# Reading a nanobody interface on immunity protein 53

A tryptophan carried on a short loop marked this site on immunity protein 53 of a polymorphic toxin system. The neighbouring strands held two more tryptophans among polar and charged residues.

Target sequence: MLTNKPLRGYWCECWTEDLSDGMQWPALRASFDAYSAPQADRWVAVTLRTISPALDPDASDQAWAWLYQGRITTRQALMRAEPCAVTVAQDQTRITWTIRPVLFLPLAHRQGPELPPCTQEFKPGTPHASD

Starting nanobody (VHH): QVQLQESGGGLVQAGGSLRLSCAASGSTSSINIMGWYRQAPGKEREFVAGITSYDAPFYADSVKGRFTISRDNDTVYLQMNSLKPEDTAVYYCAARSQNVANPPDVKDYWGQGTQVTVSS

Backbone model:
């Protein structure tokens, strides 16, 4: 059993949808671990500013409406531990940033190939495996 | 390997409701999104709804406001309300494992499908 307290934070993702092709999944483009609400909404703000030169006028207006006003509302919701999403749409593309409050566990986030259930030894055979 | 087991399809009158379920088993830790596709006779399979491992939902515009996707651990549910005859299709549970590498590693998994029929 691991001893550290869970760390409160926010799991952030950027997803895109190709609306011209109904067979496509939403595609994961990026993810980010934030440990405060300002860090989470800043990540979205930076990515919106980065793509803004490529946006058409309607999509650019959506992005700047969030940057100037929606960001404040998002920050307040995140401080209340509420999930948030920011969406910008351009013709047949939709980009969604999601921010979800989470508890980060130090070892629970090692979700690649599972290490053996040994508690502290690097020998995998320690029989701890039954719950 | 991920196995997907669907349930909950059937026949319902227009305006009615159904709830689909999909249980995932096997190597599920890398799944980023689970959800539903549908295929009506003579049409291509289309995305309906998906939910990420962190419970962020996505919906096709044609079902937004009528369908609700939710997740409890490795089981995903699709609540379908206000059903219309054009919702008639085989509904497939699907899951995607993807990383953000360049190029990304992508693996898709599919259920066997469950028939939903909406009568007028």
């Amino acid at each position: 059993m691991l001893t550290n307290k869970p760390l409160r934070g926010y799991w952030c993702e950027c997803w895109t949808e190709d609306l011209s092709d109904g067979m496509q999944w939403p595609a994961l483009r990026a993810s980010f671990d934030a440990y405060s609400a300002p860090q989470a909404d800043r990540w979205v703000a930076v990515t919106l500013r980065t793509i803004s030169p490529a946006l058409d006028p309607d999509a650019s207006d959506q992005a700047w409406a969030w940057l100037y006003q929606g960001r404040i509302t998002t920050r307040q919701a995140l401080m209340r531990a509420e999930p948030c999403a920011v969406t910008v749409a351009q013709d047949q593309t939709r980009i969604t940033w999601t921010i979800r409050p989470v508890l980060f566990l130090p070892l629970a986030h090692r979700q690649g190939p599972e290490l053996p259930p040994c508690t502290q030894e690097f020998k995998p055979g320690t029989p701890h495996a039954s719950d | 390997q991920v196995q997907l087991q669907e349930s909950g399809g059937g026949l319902v009158q227009a305006g009615g409701s159904l709830r689909l379920s999909c249980a995932a088993s096997g190597s599920t830790s890398s799944i980023n999104i689970m959800g539903w596709y549908r295929q009506a006779p003579g049409k291509e399979r289309e995305f309906v709804a998906g939910i990420t491992s962190y419970d962020a939902p996505f919906y096709a515009d044609s079902v937004k406001g009528r369908f609700t996707i939710s997740r409890d651990n490795d089981t995903v549910y699709l609540q379908m309300n206000s059903l219309k005859p054009e919702d008639t299709a085989v509904y497939y549970c699907a899951a995607r494992s993807q990383n953000v590498a360049n190029p990304p590693d992508v693996k898709d998994y599919w259920g066997q499908g469950t028939q939903v029929t909406v009568s007028s």

Every structure and binding outcome here was a computational prediction, and none was measured. Numbering is sequential along each chain, without an antibody scheme. Each mutant was made from, and compared with, the parent sequence, meaning the best design up to that point.

## 1. F58S and A94L

Binder Phe58 in CDR2 lay against target Trp15, Glu17, Pro26 and Thr96, while Ala94 in CDR3 touched the target's loop tryptophan, Trp25. Together, F58S and A94L seemed to diminish predicted affinity and were discarded. In a shifted pose, Leu94 still met target Trp25, but Ser58 only grazed Glu17. Losing the ring was a plausible cause, though neither mutation was tested alone.

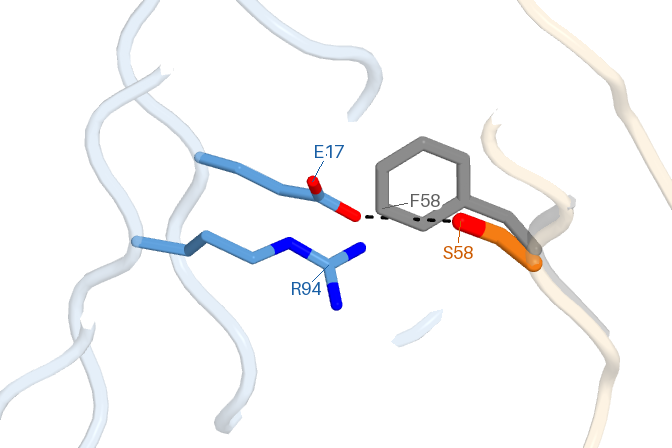
F58S near target Glu17 and Arg94, with the old binder laid onto the new pose (old side chain gray, new orange, target blue). Here and below, any dashes link polar atoms that lie close in one sampled model; the text counts only contacts that most of the models share.

## 2. Y54W and A56L

In CDR2, Tyr54 touched target Trp11, Arg100 and Val102, and Ala56 touched target Thr98. When Y54W and A56L were tried, binding rose, per the model, and this mutant became the parent sequence. The pose moved, with Trp54 keeping tyrosine's partners and Leu56 reaching target Trp15, Thr96 and Thr98. Leucine may have covered more nonpolar surface, but the credit belonged to the pair.

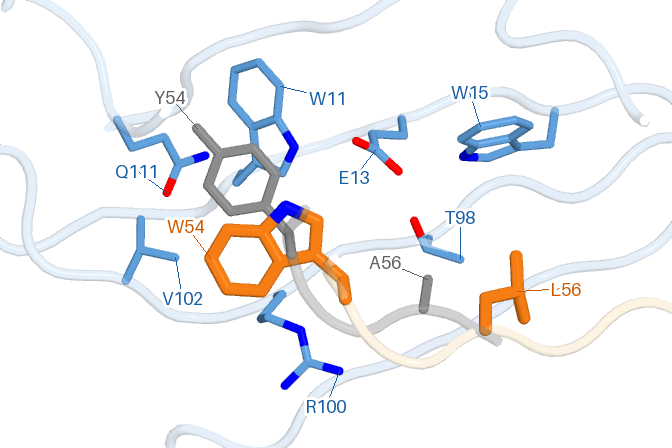
Y54W and A56L among target Trp11, Trp15, Thr98, Arg100 and Val102.

## 3. S30E and F58D

S30E changed a CDR1 serine with no stable target contact, and F58D removed the ring lying on target Trp15, Glu17 and Pro26. Relative to the parent sequence, predicted binding deteriorated sharply. No reliable pose emerged, so contacts could not be read. An aspartate would presumably forfeit aromatic packing and repel target Glu17.

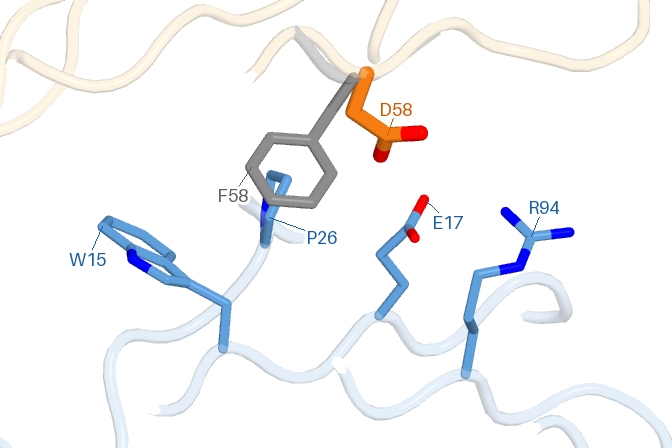
F58D laid onto the earlier pose, near target Trp15, Glu17, Pro26 and Arg94.

## 4. T52V

Thr52 in CDR2 rested against target Trp15. T52V, which swapped a hydroxyl for a methyl, appeared to lower modelled affinity and was not kept. Valine retained that contact, but the pose shifted. Binder Ser53 gained hydrogen bonds to target Glu13 and Thr98, while framework Tyr37 and Phe47 lost theirs to the backbone of target Trp25 and Gly22, respectively. The hydroxyl may have helped position CDR2.

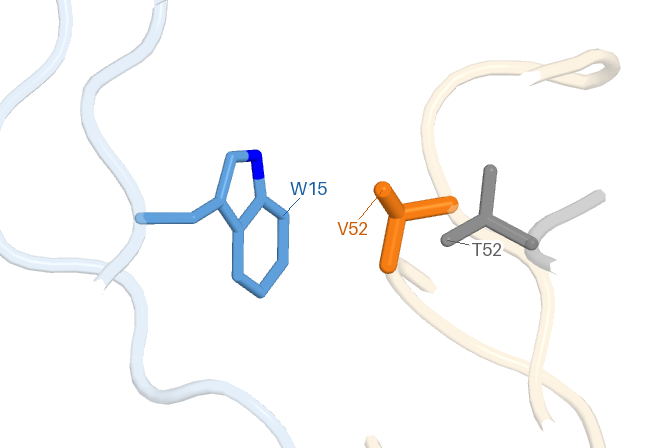
T52V beside target Trp15.

## 5. I31V

Ile31 in CDR1 had no lasting contact with the target. With I31V, computed binding held about steady, and the parent sequence stayed. Valine made no lasting contact either, which probably explained the tolerance.

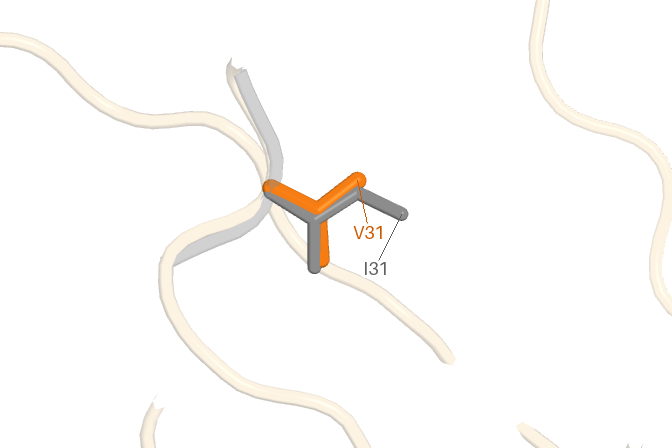
I31V, with the old binder laid onto the new pose and no target residue near enough to draw.

## 6. W54Q

Trp54 in CDR2 lay against target Trp11, Arg100 and Val102, and its backbone hydrogen-bonded to Arg100. For W54Q, predicted binding improved on the parent sequence, and the mutation was carried forward. Glutamine touched target Trp11, Glu13 and Arg100, adding hydrogen bonds to the Trp11 backbone and Thr98. Binder Asp55 also gained a salt bridge with target Arg100. A slender amide, able to donate and accept hydrogen bonds, apparently suited this partly polar patch better than a bulky ring.

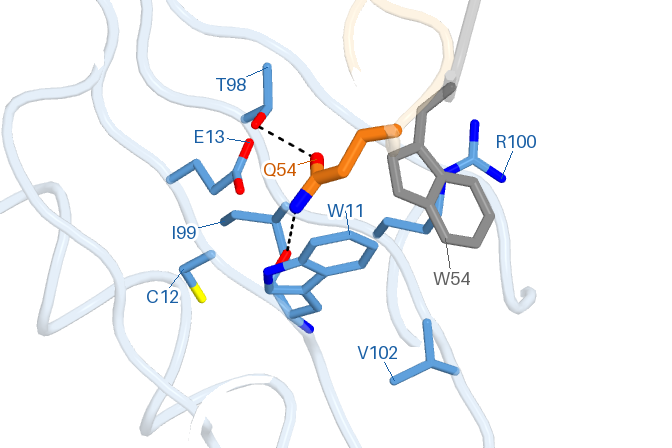
W54Q among target Trp11, Glu13, Thr98, Arg100 and Val102.

## 7. T52P and S53I

In CDR2, Thr52 touched target Trp15, and Ser53 just brushed target Trp11. T52P with S53I seemed to diminish predicted affinity greatly, and both were dropped. The model could not place the binder with confidence. Proline may have distorted CDR2, although a bulkier residue at 53 could also have interfered.

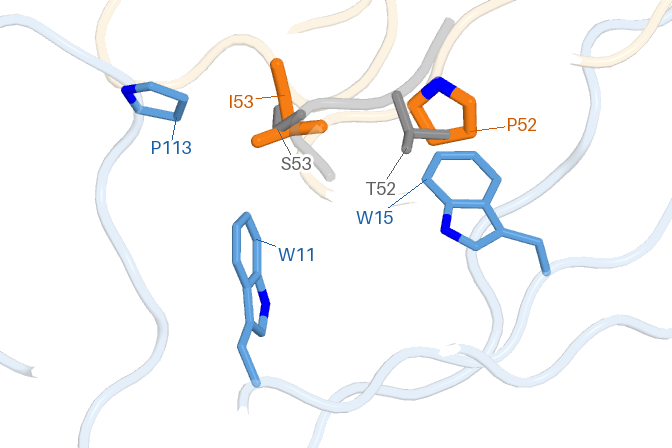
T52P and S53I laid onto the earlier pose, near target Trp11, Trp15 and Pro113.

## 8. Q54Y

Binder Gln54 hydrogen-bonded to target Thr98 and the Trp11 backbone. When Q54Y was tried, binding dropped, per the model, so glutamine stayed. Tyrosine still touched target Trp11, Glu13 and Arg100, but the hydrogen bonds vanished, as did the salt bridge from binder Asp55. This suggested that polar pairing mattered more here than aromatic surface.

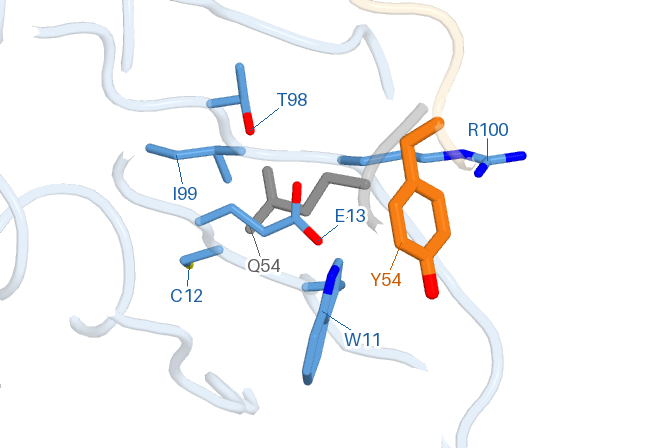
Q54Y among target Trp11, Glu13, Thr98 and Arg100.

## 9. T52A and R96V

T52A trimmed the CDR2 residue on target Trp15, and R96V shortened a CDR3 arginine lying against target Trp25. Compared with the parent sequence, modelled binding deteriorated severely. There was no dependable pose to explain why. Losing the hydroxyl, losing arginine's packing against the indole, or both could have been responsible.

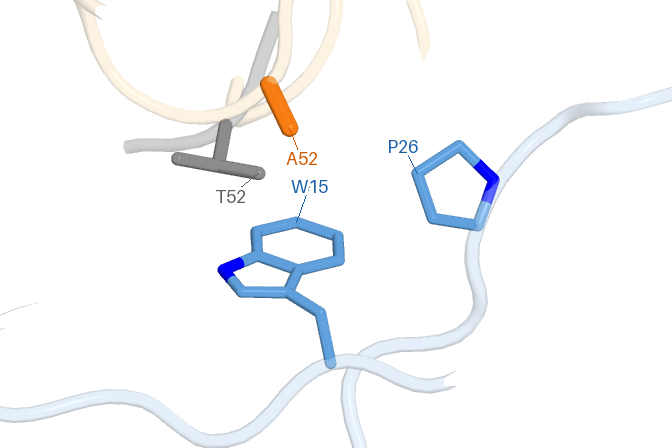
T52A near target Trp15 and Pro26.

## 10. N32I and Q98K

Asn32 in CDR1 touched target Trp15, while Gln98 in CDR3 lay against target Leu28 and hydrogen-bonded to its backbone. N32I and Q98K appeared to weaken computed affinity and were set aside. Ile32 reached target Trp15 and Leu28, but Lys98 only skimmed target Glu114, and binder Val100 lost target Leu28 and Ala30. The missing hydrogen bond may have loosened CDR3, though the two mutations were not separated.

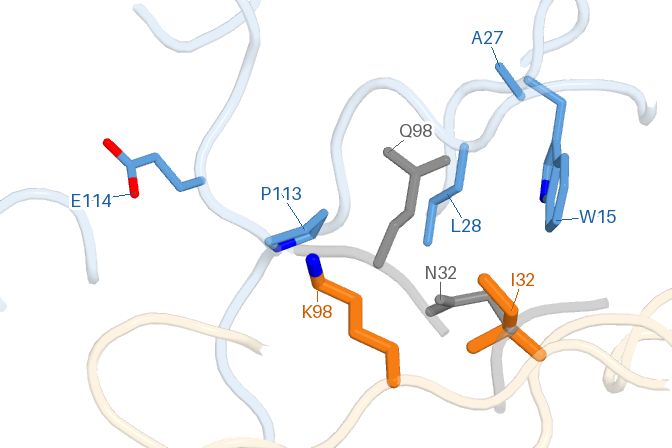
N32I and Q98K near target Trp15, Leu28 and Glu114.

## 11. D55G and A101V

Asp55 in CDR2 formed the salt bridge with target Arg100, whereas Ala101 in CDR3 had no regular partner. With D55G and A101V, predicted binding held roughly steady, and neither was adopted. Gly55 scarcely reached the arginine, and Val101 found no stable contact. The salt bridge was probably worth little, unless the valine offset its loss.

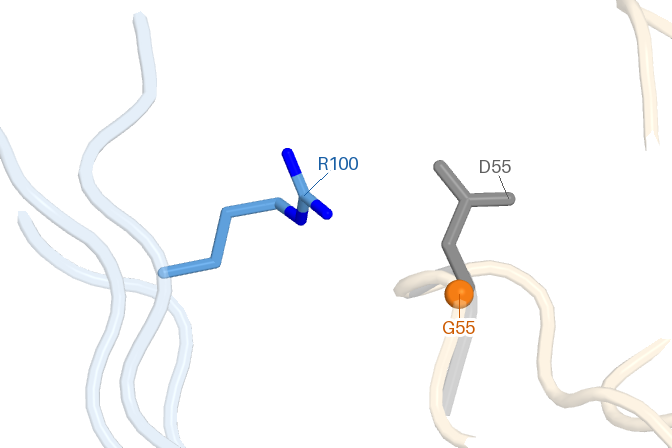
D55G beside target Arg100.

## 12. I33F and T52S

Ile33 in CDR1 spanned target Trp15, Trp25 and Pro26, and binder Thr52 shared Trp15. For I33F with T52S, predicted binding improved, giving a new parent sequence. Both residues kept their partners, but framework contacts with the target loop rearranged. Binder Tyr37 now hydrogen-bonded to the backbone of target Gln24 instead of Met23 and Trp25, binder Phe47 traded Trp25 for Gln24, and binder Arg45 reached Met23. Phenylalanine plausibly filled the space by the tryptophans better, while serine preserved a hydroxyl in less volume.

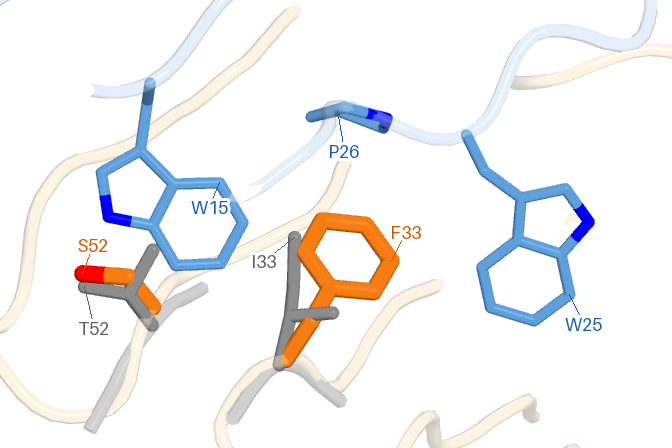
I33F and T52S against target Trp15, Trp25 and Pro26.

## 13. A95E and D108E

In CDR3, Ala95 grazed target Trp25, and Asp108 rested against it. A95E and D108E seemed to reduce modelled affinity and were rejected. Glu108 kept that contact, Glu95 had no steady partner, and binder Asn32 lost target Trp15. These small changes did not clearly explain the result.

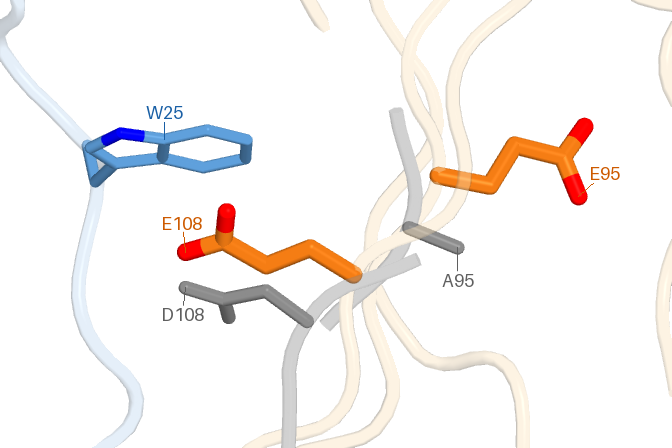
D108E and A95E near target Trp25.

## 14. Q98R and V100M

In CDR3, Gln98 hydrogen-bonded to the backbone of target Leu28, and Val100 covered target Leu28, Arg29 and Ala30. When Q98R and V100M were tried, binding fell steeply, per the model, and the parent sequence stood. Arg98 hardly reached target Leu28, Met100 moved to target Pro117, and binder Asn32 lost target Trp15. The longer side chains apparently could not sit closely along this strand.

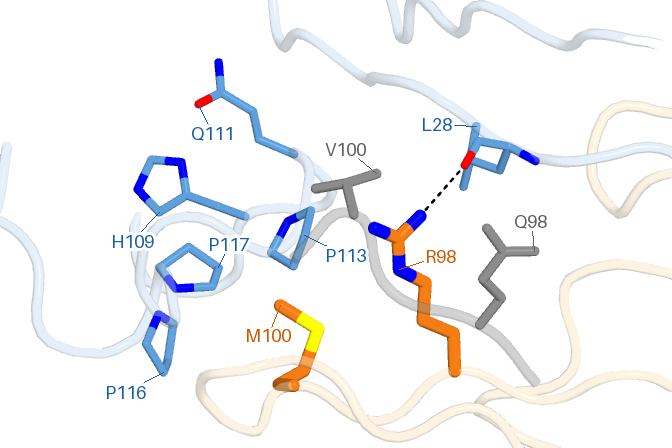
V100M and Q98R near target Leu28, Pro116 and Pro117, with the old binder laid onto the new pose.

## 15. F33I and Q54Y

Binder Phe33 lay across target Trp15, Trp25 and Pro26, and binder Gln54 hydrogen-bonded to target Trp11 and Thr98. With F33I and Q54Y restoring the starting residues, predicted binding deteriorated greatly relative to the parent sequence. The pose shifted, those hydrogen bonds disappeared, and the framework contacts gained in mutant 12 were lost. Q54Y alone had cost less, hinting that Phe33 contributed, although that test used a different parent sequence.

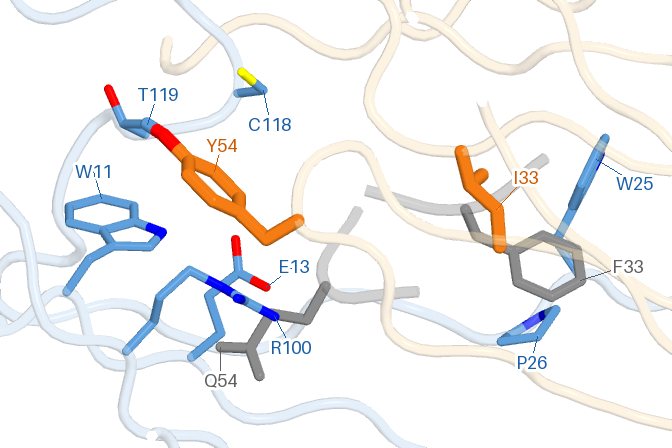
Q54Y and F33I among target Trp11, Glu13, Trp25, Pro26 and Arg100.

## The resulting design and the target's preferences

Mutant 12 was the best overall, carrying I33F, T52S, Y54Q and A56L. Its predicted binding was far better than the starting nanobody's, and its interface was modelled with confidence.

Final sequence: QVQLQESGGGLVQAGGSLRLSCAASGSTSSINFMGWYRQAPGKEREFVAGISSQDLPFYADSVKGRFTISRDNDTVYLQMNSLKPEDTAVYYCAARSQNVANPPDVKDYWGQGTQVTVSS

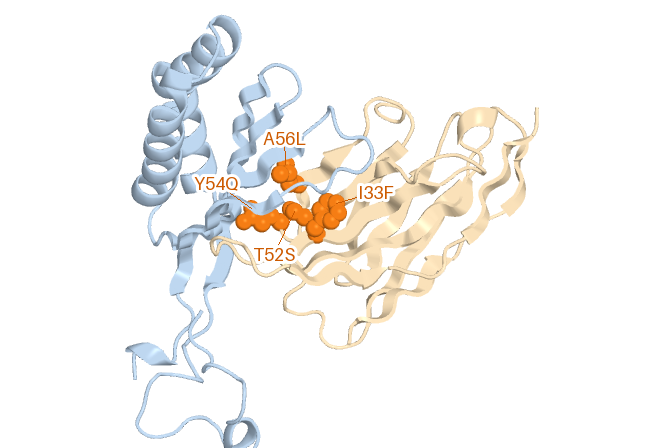
The final complex, with the target pale blue, the binder pale orange and side chains that differ from the start as orange spheres.

The predictions favored nonpolar cover over target Trp15, Trp25 and Pro26, supplied by phenylalanines at binder positions 33 and 58 and leucine at 56. Framework Tyr37, Arg45, Phe47 and Trp110, never mutated, held the target loop alongside Ala94, Arg96 and Asp108 of CDR3. Around this core, the model preferred glutamines at 54 and 98 that hydrogen-bonded to the target backbone, a compact valine at 100, and a small hydroxyl-bearing residue at 52.

Single mutations argued against aromatic rings at 54 and valine at 52. Paired mutations, less decisively, argued against small polar or acidic residues at 58, proline or alanine at 52, valine at 96, and longer side chains at 98 and 100.